The target was a Nudix hydrolase domain-containing protein from Bacillales: MQGIYFINEQIHINGLSLDESSVFQQAALKEYMEERGITPVKLNPYQLHQHYTIPHALLYDLRLHKRQVDCLMMYSNESIEDFATTYPARWLILKSYFDRIMTAV

The starting binder was an antibody Fv: VH: QITLKESGPTLVKPTQTLTLTCTFSGFSVDEIGTLVSWIRQPPGKALEWLALISYDDEKLNNPSLKSRLTVTKDTSKNQVVLTMTNMDPVDTATYYCARSYLRMSFAYWGQGTLVTVSS VL: DIQMTQSPSSLSTSVGDRVTITCRASQGILSGVAWYQQKPGKAPKLLIYEASNLQSGVASRFSGSGSGTDFTFTISSLQPEDVATYFCQQDLYVPFTFGQGTKLEIK

Predicted complex (target, then binder):
């Protein structure tokens, strides 16, 4: 199973600071993927990290490559809530590139 | 070859409920990435997006019409149905169904059906 | 709701001329703009999506540009078959909204 994982750098998971929350999300998702045998996918070879932090950038890369991916992973629904509420059309389109949306919690 | 066709009444009285059906050929309404929208155009006026339904039954509605609209999907017939309650003469328009695929722009349109709301 | 304001409302020009139509969004919509052609009694035809991408099967004389709030649609050399109404649509925010249209005629 191949997946893309998303880290929201603008939320305070478990009341952590933004930096601590980002590190926590990355660690939790790496463990989640290892437990389930999920291999992270890198759409853009110039991408600095193996994960995405900007949903618009992820959608741009998905559209450019027209690539179906097995799953999109995030720590919790809070990770995507602001994007999904603000841009419901783009969220619908983003989901359509994945067979499933998965959360670590 | 992808085609869409709207069907339903061409004349509706004020306060009645309009039901329109869009029938598809050349794709399944359940194909991943498919979105089906209803869009209307009053004579001589701009297009107005009404609602959509996705391949996985997610729905979006124009907020100004939300209480009047229902969109449903019948996979076995490869159809999408629009129901619009409490019709008024200002709702007189050509009604289109349209398909988008992996984006929100509408590449495939039905021919449209003119619905007149009049006593 | 996001208002899409087109300019001009109508345009009369000659075969071979360059045509430019603009569309302004009432707030930023990134590149979430499509352009359509509509002839009388017909459904709209998609020409440009995501501000600048040419739809498959559409002639290369059609193009689009812009981001944010200001968008431009261009016909590089007008042909007789291009007589139609043209309009923009934003697809970023619900409800998706359309411009009022630009009626294009040949002198």
């Amino acid at each position: 199973m191949q997946g893309i994982y998303f880290i929201n750098e603008q939320i305070h998971i478990n009341g952590l600071s933004l930096d601590e929350s980002s590190v926590f999300q990355q660690a939790a998702l790496k463990e989640y993927m290892e437990e389930r045998g999920i291999t992270p996918v890198k759409l853009n070879p110039y991408q600095l990290h193996q994960h995405y932090t900007i949903p618009h950038a992820l959608l741009y890369d998905l559209r450019l490559h027209k690539r179906q991916v097995d799953c999109l992973m995030m720590y919790s629904n809070e990770s995507i809530e602001d994007f999904a509420t603000t841009y419901p059309a783009r969220w619908l389109i983003l989901k359509s590139y994945f067979d499933r949306i998965m959360t670590a919690v | 070859q992808i085609t869409l066709k709207e069907s339903g009444p061409t004349l509706v009285k004020p306060t009645q409920t309009l039901t329109l059906t869009c029938t598809f050929s050349g794709f399944s309404v359940d194909e991943i990435g498919t979105l089906v929208s209803w869009i209307r155009q009053p004579p001589g006026k701009a297009l107005e997006w009404l609602a959509l339904i996705s391949y996985d039954d997610e729905k979006l509605n124009n907020p100004s019409l939300k209480s009047r609209l229902t969109v449903t999907k019948d996979t076995s017939k490869n159809q999408v149905v629009l129901t619009m309650t409490n019709m008024d003469p200002v709702d007189t328009a050509t009604y289109y169904c349209a398909r988008s695929y992996l984006r929100m722009s509408f590449a495939y349109w039905g021919q449209g059906t003119l619905v007149t709301v009049s006593s | 709701d996001i208002q899409m304001t087109q300019s001009p409302s109508s345009l009369s020009t000659s075969v071979g001329d360059r045509v430019t139509i603009t569309c302004r969004a009432s707030q930023g919509i990134l590149s979430g703009v499509a352009w359509y052609q509509q002839k009388p009694g017909k459904a709209p035809k998609l020409l440009i999506y995501e501000a600048s991408n040419l739809q498959s099967g559409v002639a290369s004389r059609f193009s689009g540009s812009g981001s944010g709030t200001d968008f431009t649609f261009t016909i590089s050399s007008l042909q007789p078959e291009d007589v139609a109404t043209y309009f923009c649509q934003q697809d970023l925010y619900v409800p998706f909204t359309f411009g009022q249209g630009t009626k294009l005629e040949i002198k």

Numbering is sequential along each chain; H: and L: mark the binder's heavy and light chains, and target residues have no prefix. The site centred on a mostly helical stretch from Tyr87 to Tyr97. The heavy chain lay against Pro88, Ala89, Leu92, Ile93, Ser96 and Tyr97, while CDR-L3 covered Tyr87 to Arg90. Salt bridges joined H:Glu58 to Lys95 and L:Glu50 to Arg63 and Arg90. All structures and binding effects described here were computed rather than measured.

The first step, H:L52V, shortened a CDR-H2 leucine that only grazed Leu92. This form of the binder was predicted to grip the target far less tightly than the starting baseline. No reliable model of the complex emerged, and so faint an original contact did not explain the loss.

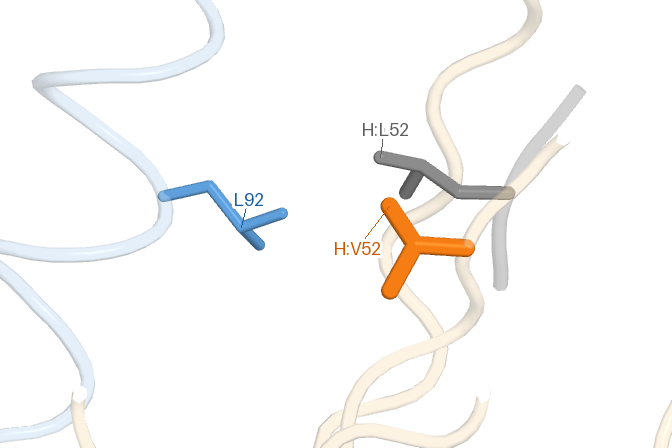
H:L52V is shown beside Leu92, with the old side chain in gray, the new one in orange and the target residue in blue. Each close-up shows one of several predicted models, with close polar atoms joined by dashes; some don't hold up in repeat predictions, and the text doesn't count them.

H:L52Y put a large aromatic ring in place of the same leucine at the edge of Leu92. According to the prediction, it made the binder far worse at holding the target. The binding geometry was again uncertain. With both a smaller and a larger residue disfavored, leucine may have been needed to support the binder's own structure.

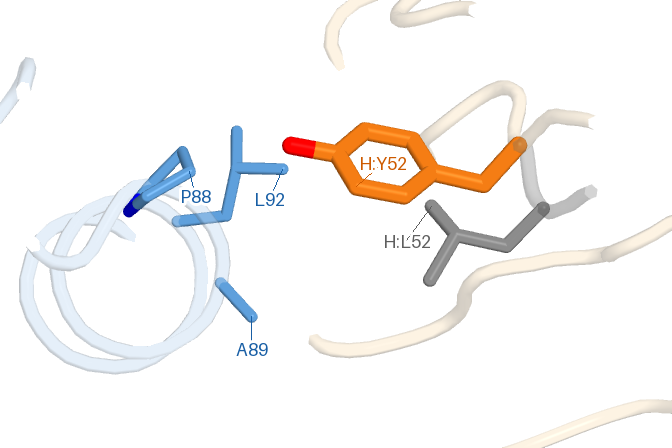
H:L52Y is shown with Pro88, Ala89 and Leu92.

In CDR-H3, H:L102I exchanged a leucine resting on Tyr97 for its isomer. With this mutation, predicted affinity fell steeply. The binder could not be placed with confidence, but moving the branch next to the backbone may have disturbed the loop or its fit against the ring.

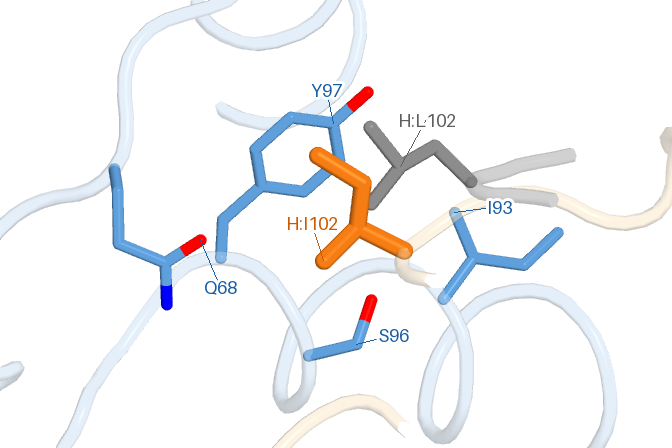
H:L102I is shown with Gln68, Ile93, Ser96 and Tyr97.

L:L92P replaced a CDR-L3 leucine that lay against Tyr87 and Arg90. The proline form was predicted to grip less tightly. It yielded no dependable structure; a restricted backbone and a shorter nonpolar reach were both plausible causes.

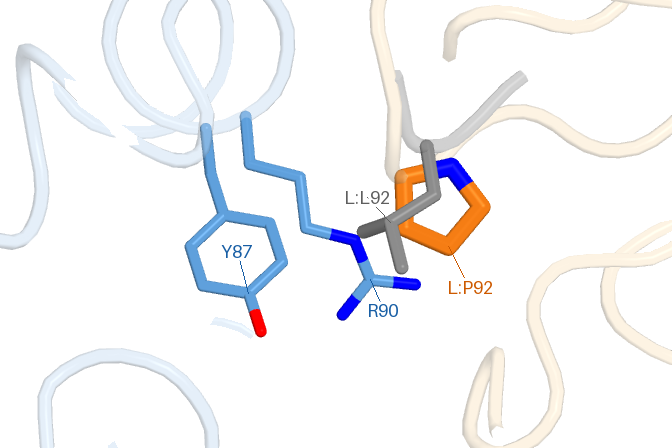
L:L92P is shown with Tyr87 and Arg90.

H:D56S removed the charge from a CDR-H2 aspartate that just brushed Lys95. The calculation left the binder about as good at holding the target as before, and the baseline was kept. Serine made no lasting contact, although H:Leu60 now reached Ala89. The aspartate apparently contributed little in this setting.

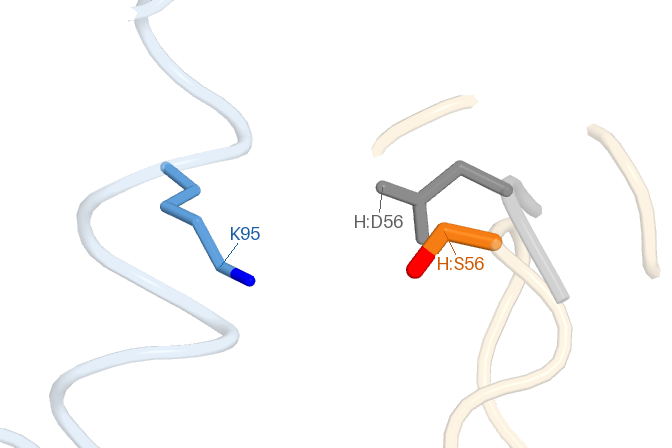
H:D56S is shown with Lys95.

L:L92N substituted a polar amide for the leucine on Tyr87 and Arg90. Computed affinity fell, and the arrangement of the complex was uncertain. Asparagine lacks proline's backbone restriction, so the two results together suggested that leucine's nonpolar surface mattered.

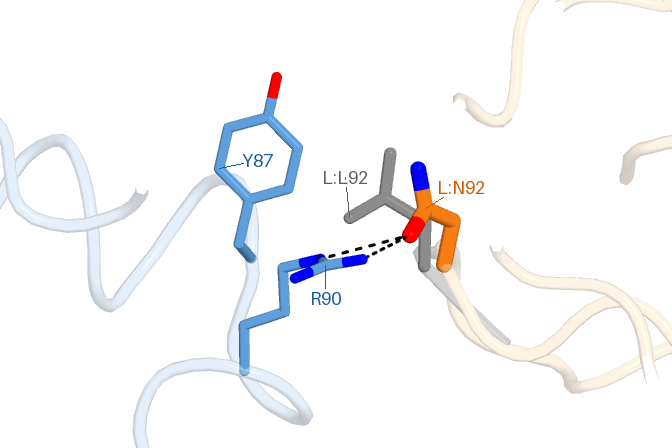
L:L92N is shown with Tyr87 and Arg90.

H:L60D introduced an acid where a CDR-H2 leucine had covered Pro88 and Leu92. This form was expected to grip far less tightly. No trustworthy pose was obtained, but a carboxylate would probably have had to shed water against nonpolar residues that offered nothing in return.

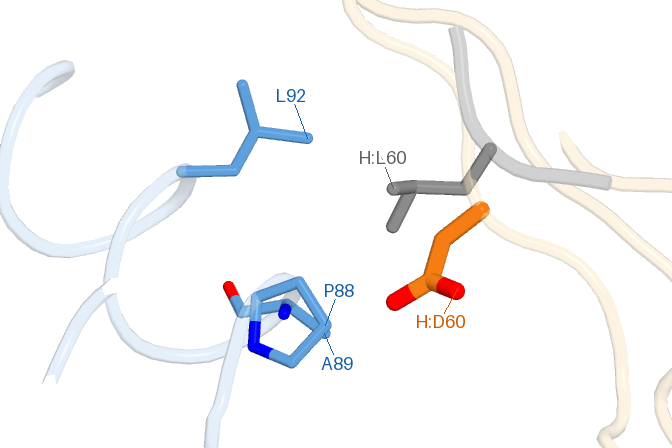
H:L60D is shown with Pro88, Ala89 and Leu92.

H:M104V, still on the starting design, shortened a flexible CDR-H3 methionine that touched Ala89 and Ile93. According to the prediction, the binder became better at holding the target, and this variant became the baseline. Valine kept Ala89 and met Arg90 in place of Ile93. Elsewhere, H:Ser54 settled against Leu92, H:Tyr55 hydrogen-bonded to the backbone of that residue and H:Leu60 reached Ala89, while H:Glu58 lost its salt bridge with Lys95. The compact side chain may have let CDR-H2 sit closer to the helix.

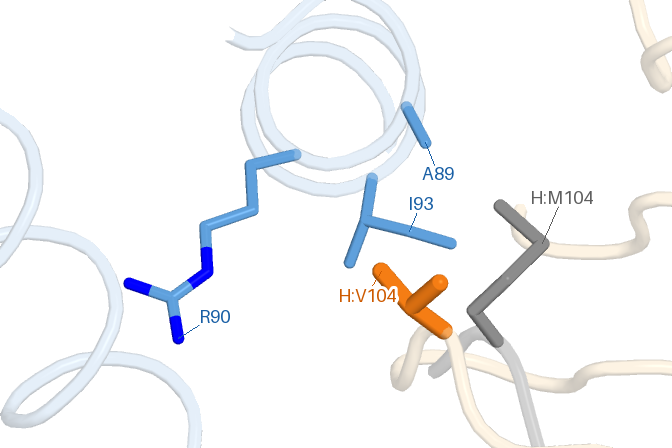
H:M104V is shown with Ala89, Arg90 and Ile93.

Next door, H:R103S removed an arginine that lay against Arg63. Predicted affinity rose, and the mutation joined H:M104V in the baseline. Serine still touched Arg63, L:Tyr49 now did so too, and L:Asp91 formed a salt bridge with Arg90. Relief of repulsion between neighboring positive charges was the likely reason.

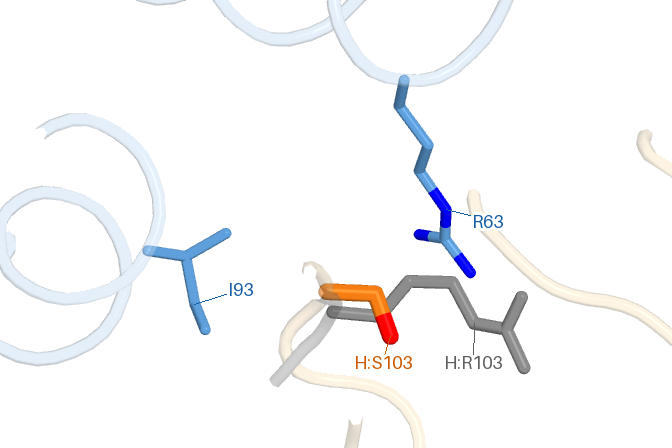
H:R103S is shown with Arg63 and Ile93.

H:D56Y replaced an aspartate that, in this baseline, formed a salt bridge with Lys95. The tyrosine form was predicted to grip far less tightly. The ring found no stable partner, H:Leu35 left Leu92 and Ile93, and H:Leu102 lost its backbone hydrogen bond to Tyr97. Salt bridges from H:Glu58 to Lys95 and from L:Glu50 to Arg63 returned without compensating. Since serine had been tolerated earlier, either the added bulk was at fault or the aspartate had grown more important.

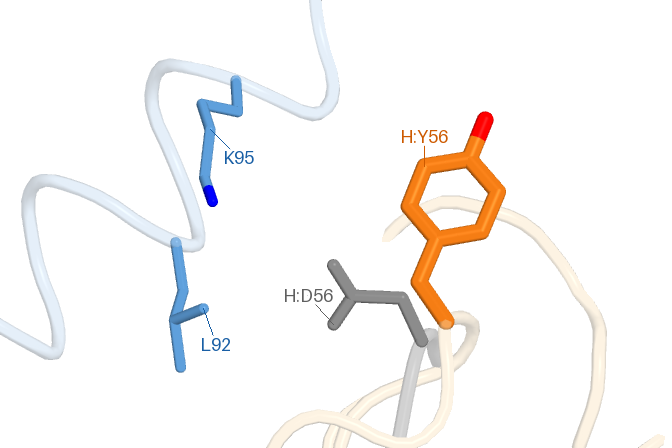
H:D56Y is shown with Leu92 and Lys95.

H:S54N enlarged the serine that sat against Leu92. In the model, the binder was neither clearly better nor worse at holding the target, so serine stayed. Asparagine only skimmed Leu92, H:Ile32 left Ser96, and H:Leu35 left Leu92 and Ile93. The same H:Glu58 and L:Glu50 bridges appeared, perhaps offsetting these losses.

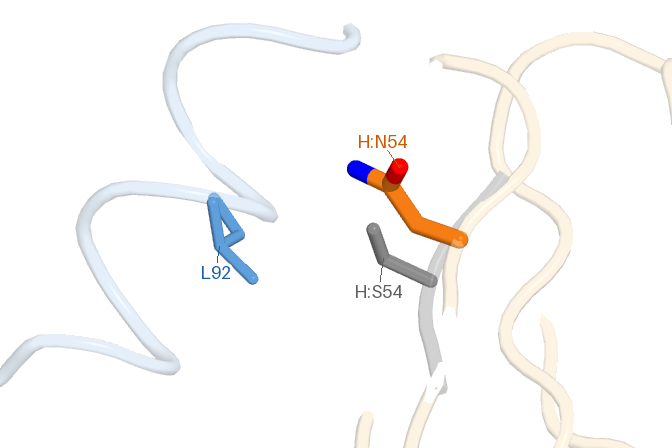
H:S54N is shown with Leu92.

L:D91Y exchanged the aspartate paired with Arg90 for tyrosine. With it, expected affinity dropped sharply. Tyrosine gave up the salt bridge and scarcely reached Ala89. Although H:Glu58, H:Leu102 and H:Val104 gained contacts, the H:Leu35 packing and the H:Tyr55 hydrogen bond to Leu92 disappeared. Lost charge pairing and extra bulk probably both contributed.

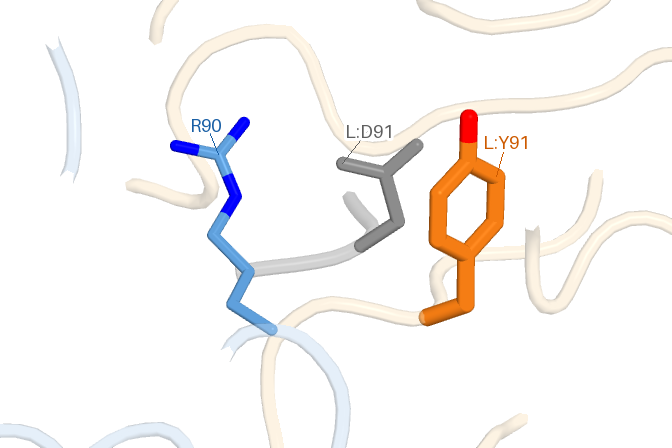
L:D91Y is shown with Arg90.

H:S105K placed a long, basic side chain where a CDR-H3 serine had lightly touched Arg63. This form was computed to grip far less tightly. Lysine made no persistent contact, and the H:Leu35 packing and the H:Tyr55 bond to Leu92 were again lost, despite the return of the glutamate bridges. A positive charge near Arg63 was probably unfavorable, although crowding could also have been responsible.

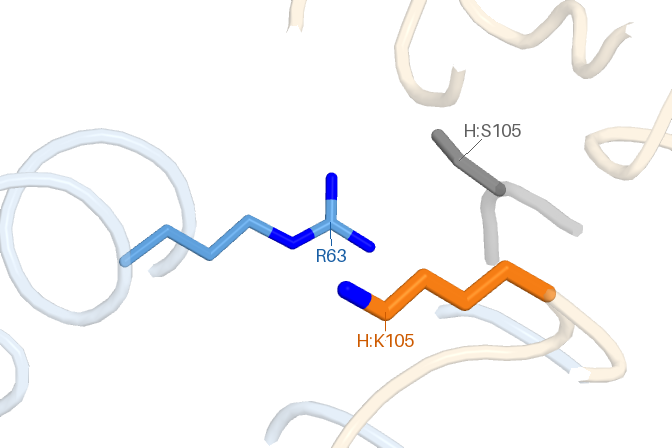
H:S105K is shown with Arg63.

In CDR-L1, L:L30Y replaced a leucine that leaned on His56. The prediction made the binder worse at holding the target. Tyrosine kept that contact and L:Glu50 paired with Arg63, but CDR-H3 lost its backbone hydrogen bond to Tyr97 and its packing against Arg63 and Arg90. The larger ring may have nudged the binder out of position.

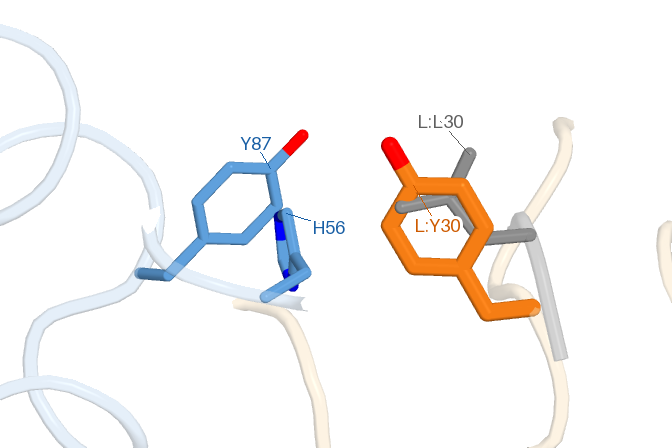
L:L30Y is shown with His56 and Tyr87.

L:L92H put histidine in place of the leucine against Tyr87 and Arg90. Modelled affinity fell by a large margin. Histidine retained both partners and added a hydrogen bond to Arg90, and the glutamate bridges returned. However, H:Leu35 left Leu92, H:Ser103 left Arg63, and the backbone bond to Tyr97 was lost. As with proline and asparagine, leucine's shape and nonpolar character seemed hard to replace.

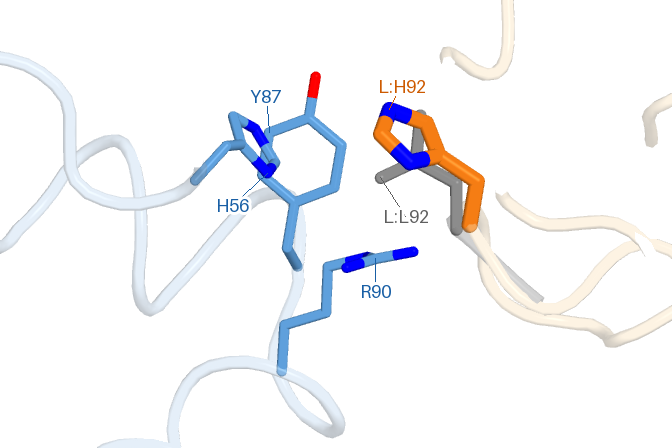
L:L92H is shown with His56, Tyr87 and Arg90.

H:S103E introduced an acid where serine touched Arg63. It was predicted to tighten the binder's grip and was carried into the baseline. Glutamate both lay against Arg63 and formed a salt bridge with it. L:Glu50 also paired with Arg63 and L:Asp91 added a backbone hydrogen bond to Arg90, while L:Tyr49 lost its contact with Arg63. The progression from arginine through serine to glutamate pointed to charge complementarity.

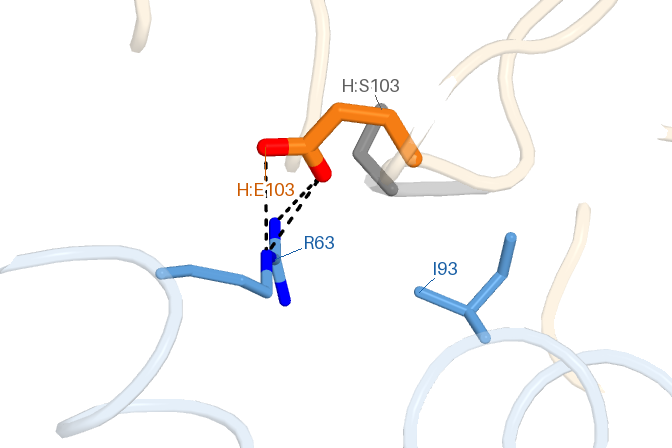
H:S103E is shown with Arg63 and Ile93.

H:L60A trimmed the leucine that now spanned Pro88, Ala89 and Leu92. According to the prediction, the binder became worse at holding the target, and leucine was retained. Alanine made no sustained contact. Together with the aspartate result, this suggested that the patch needed a nonpolar side chain long enough to cover it.

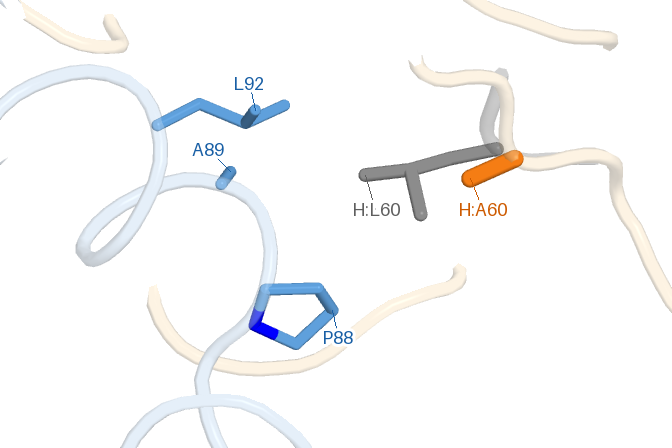
H:L60A is shown with Pro88, Ala89 and Leu92.

The best design carried H:M104V and H:R103E, the latter reached by way of serine: VH: QITLKESGPTLVKPTQTLTLTCTFSGFSVDEIGTLVSWIRQPPGKALEWLALISYDDEKLNNPSLKSRLTVTKDTSKNQVVLTMTNMDPVDTATYYCARSYLEVSFAYWGQGTLVTVSS VL: DIQMTQSPSSLSTSVGDRVTITCRASQGILSGVAWYQQKPGKAPKLLIYEASNLQSGVASRFSGSGSGTDFTFTISSLQPEDVATYFCQQDLYVPFTFGQGTKLEIK

It was predicted to bind far better than the starting design, and its interface was modelled with confidence.

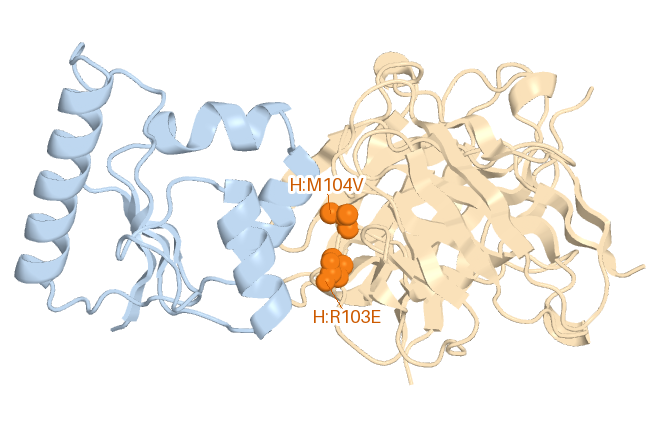
The whole final complex is shown with the target in pale blue, the binder in pale orange and the side chains that differ from the start as orange spheres.

The predictions favored a closely fitted nonpolar core: leucine at H:60 over Pro88, Ala89 and Leu92, at H:102 against Tyr97, and at L:92 against Tyr87 and Arg90, with a compact valine at H:104. Leucine was also preferred at L:30 and, despite its slight contact, at H:52. Around this core they favored acids facing the target's basic residues, with H:Glu103 at Arg63, L:Asp91 at Arg90 and L:Glu50 reaching both; the case for H:Asp56 at Lys95 was less firm. They disfavored positive charge near Arg63, polar or shortened replacements for the core leucines, and tyrosine at H:52, H:56, L:30 or L:91. An added hydrogen bond or salt bridge brought no predicted gain when packing by H:Leu35 or CDR-H3 was lost along with it.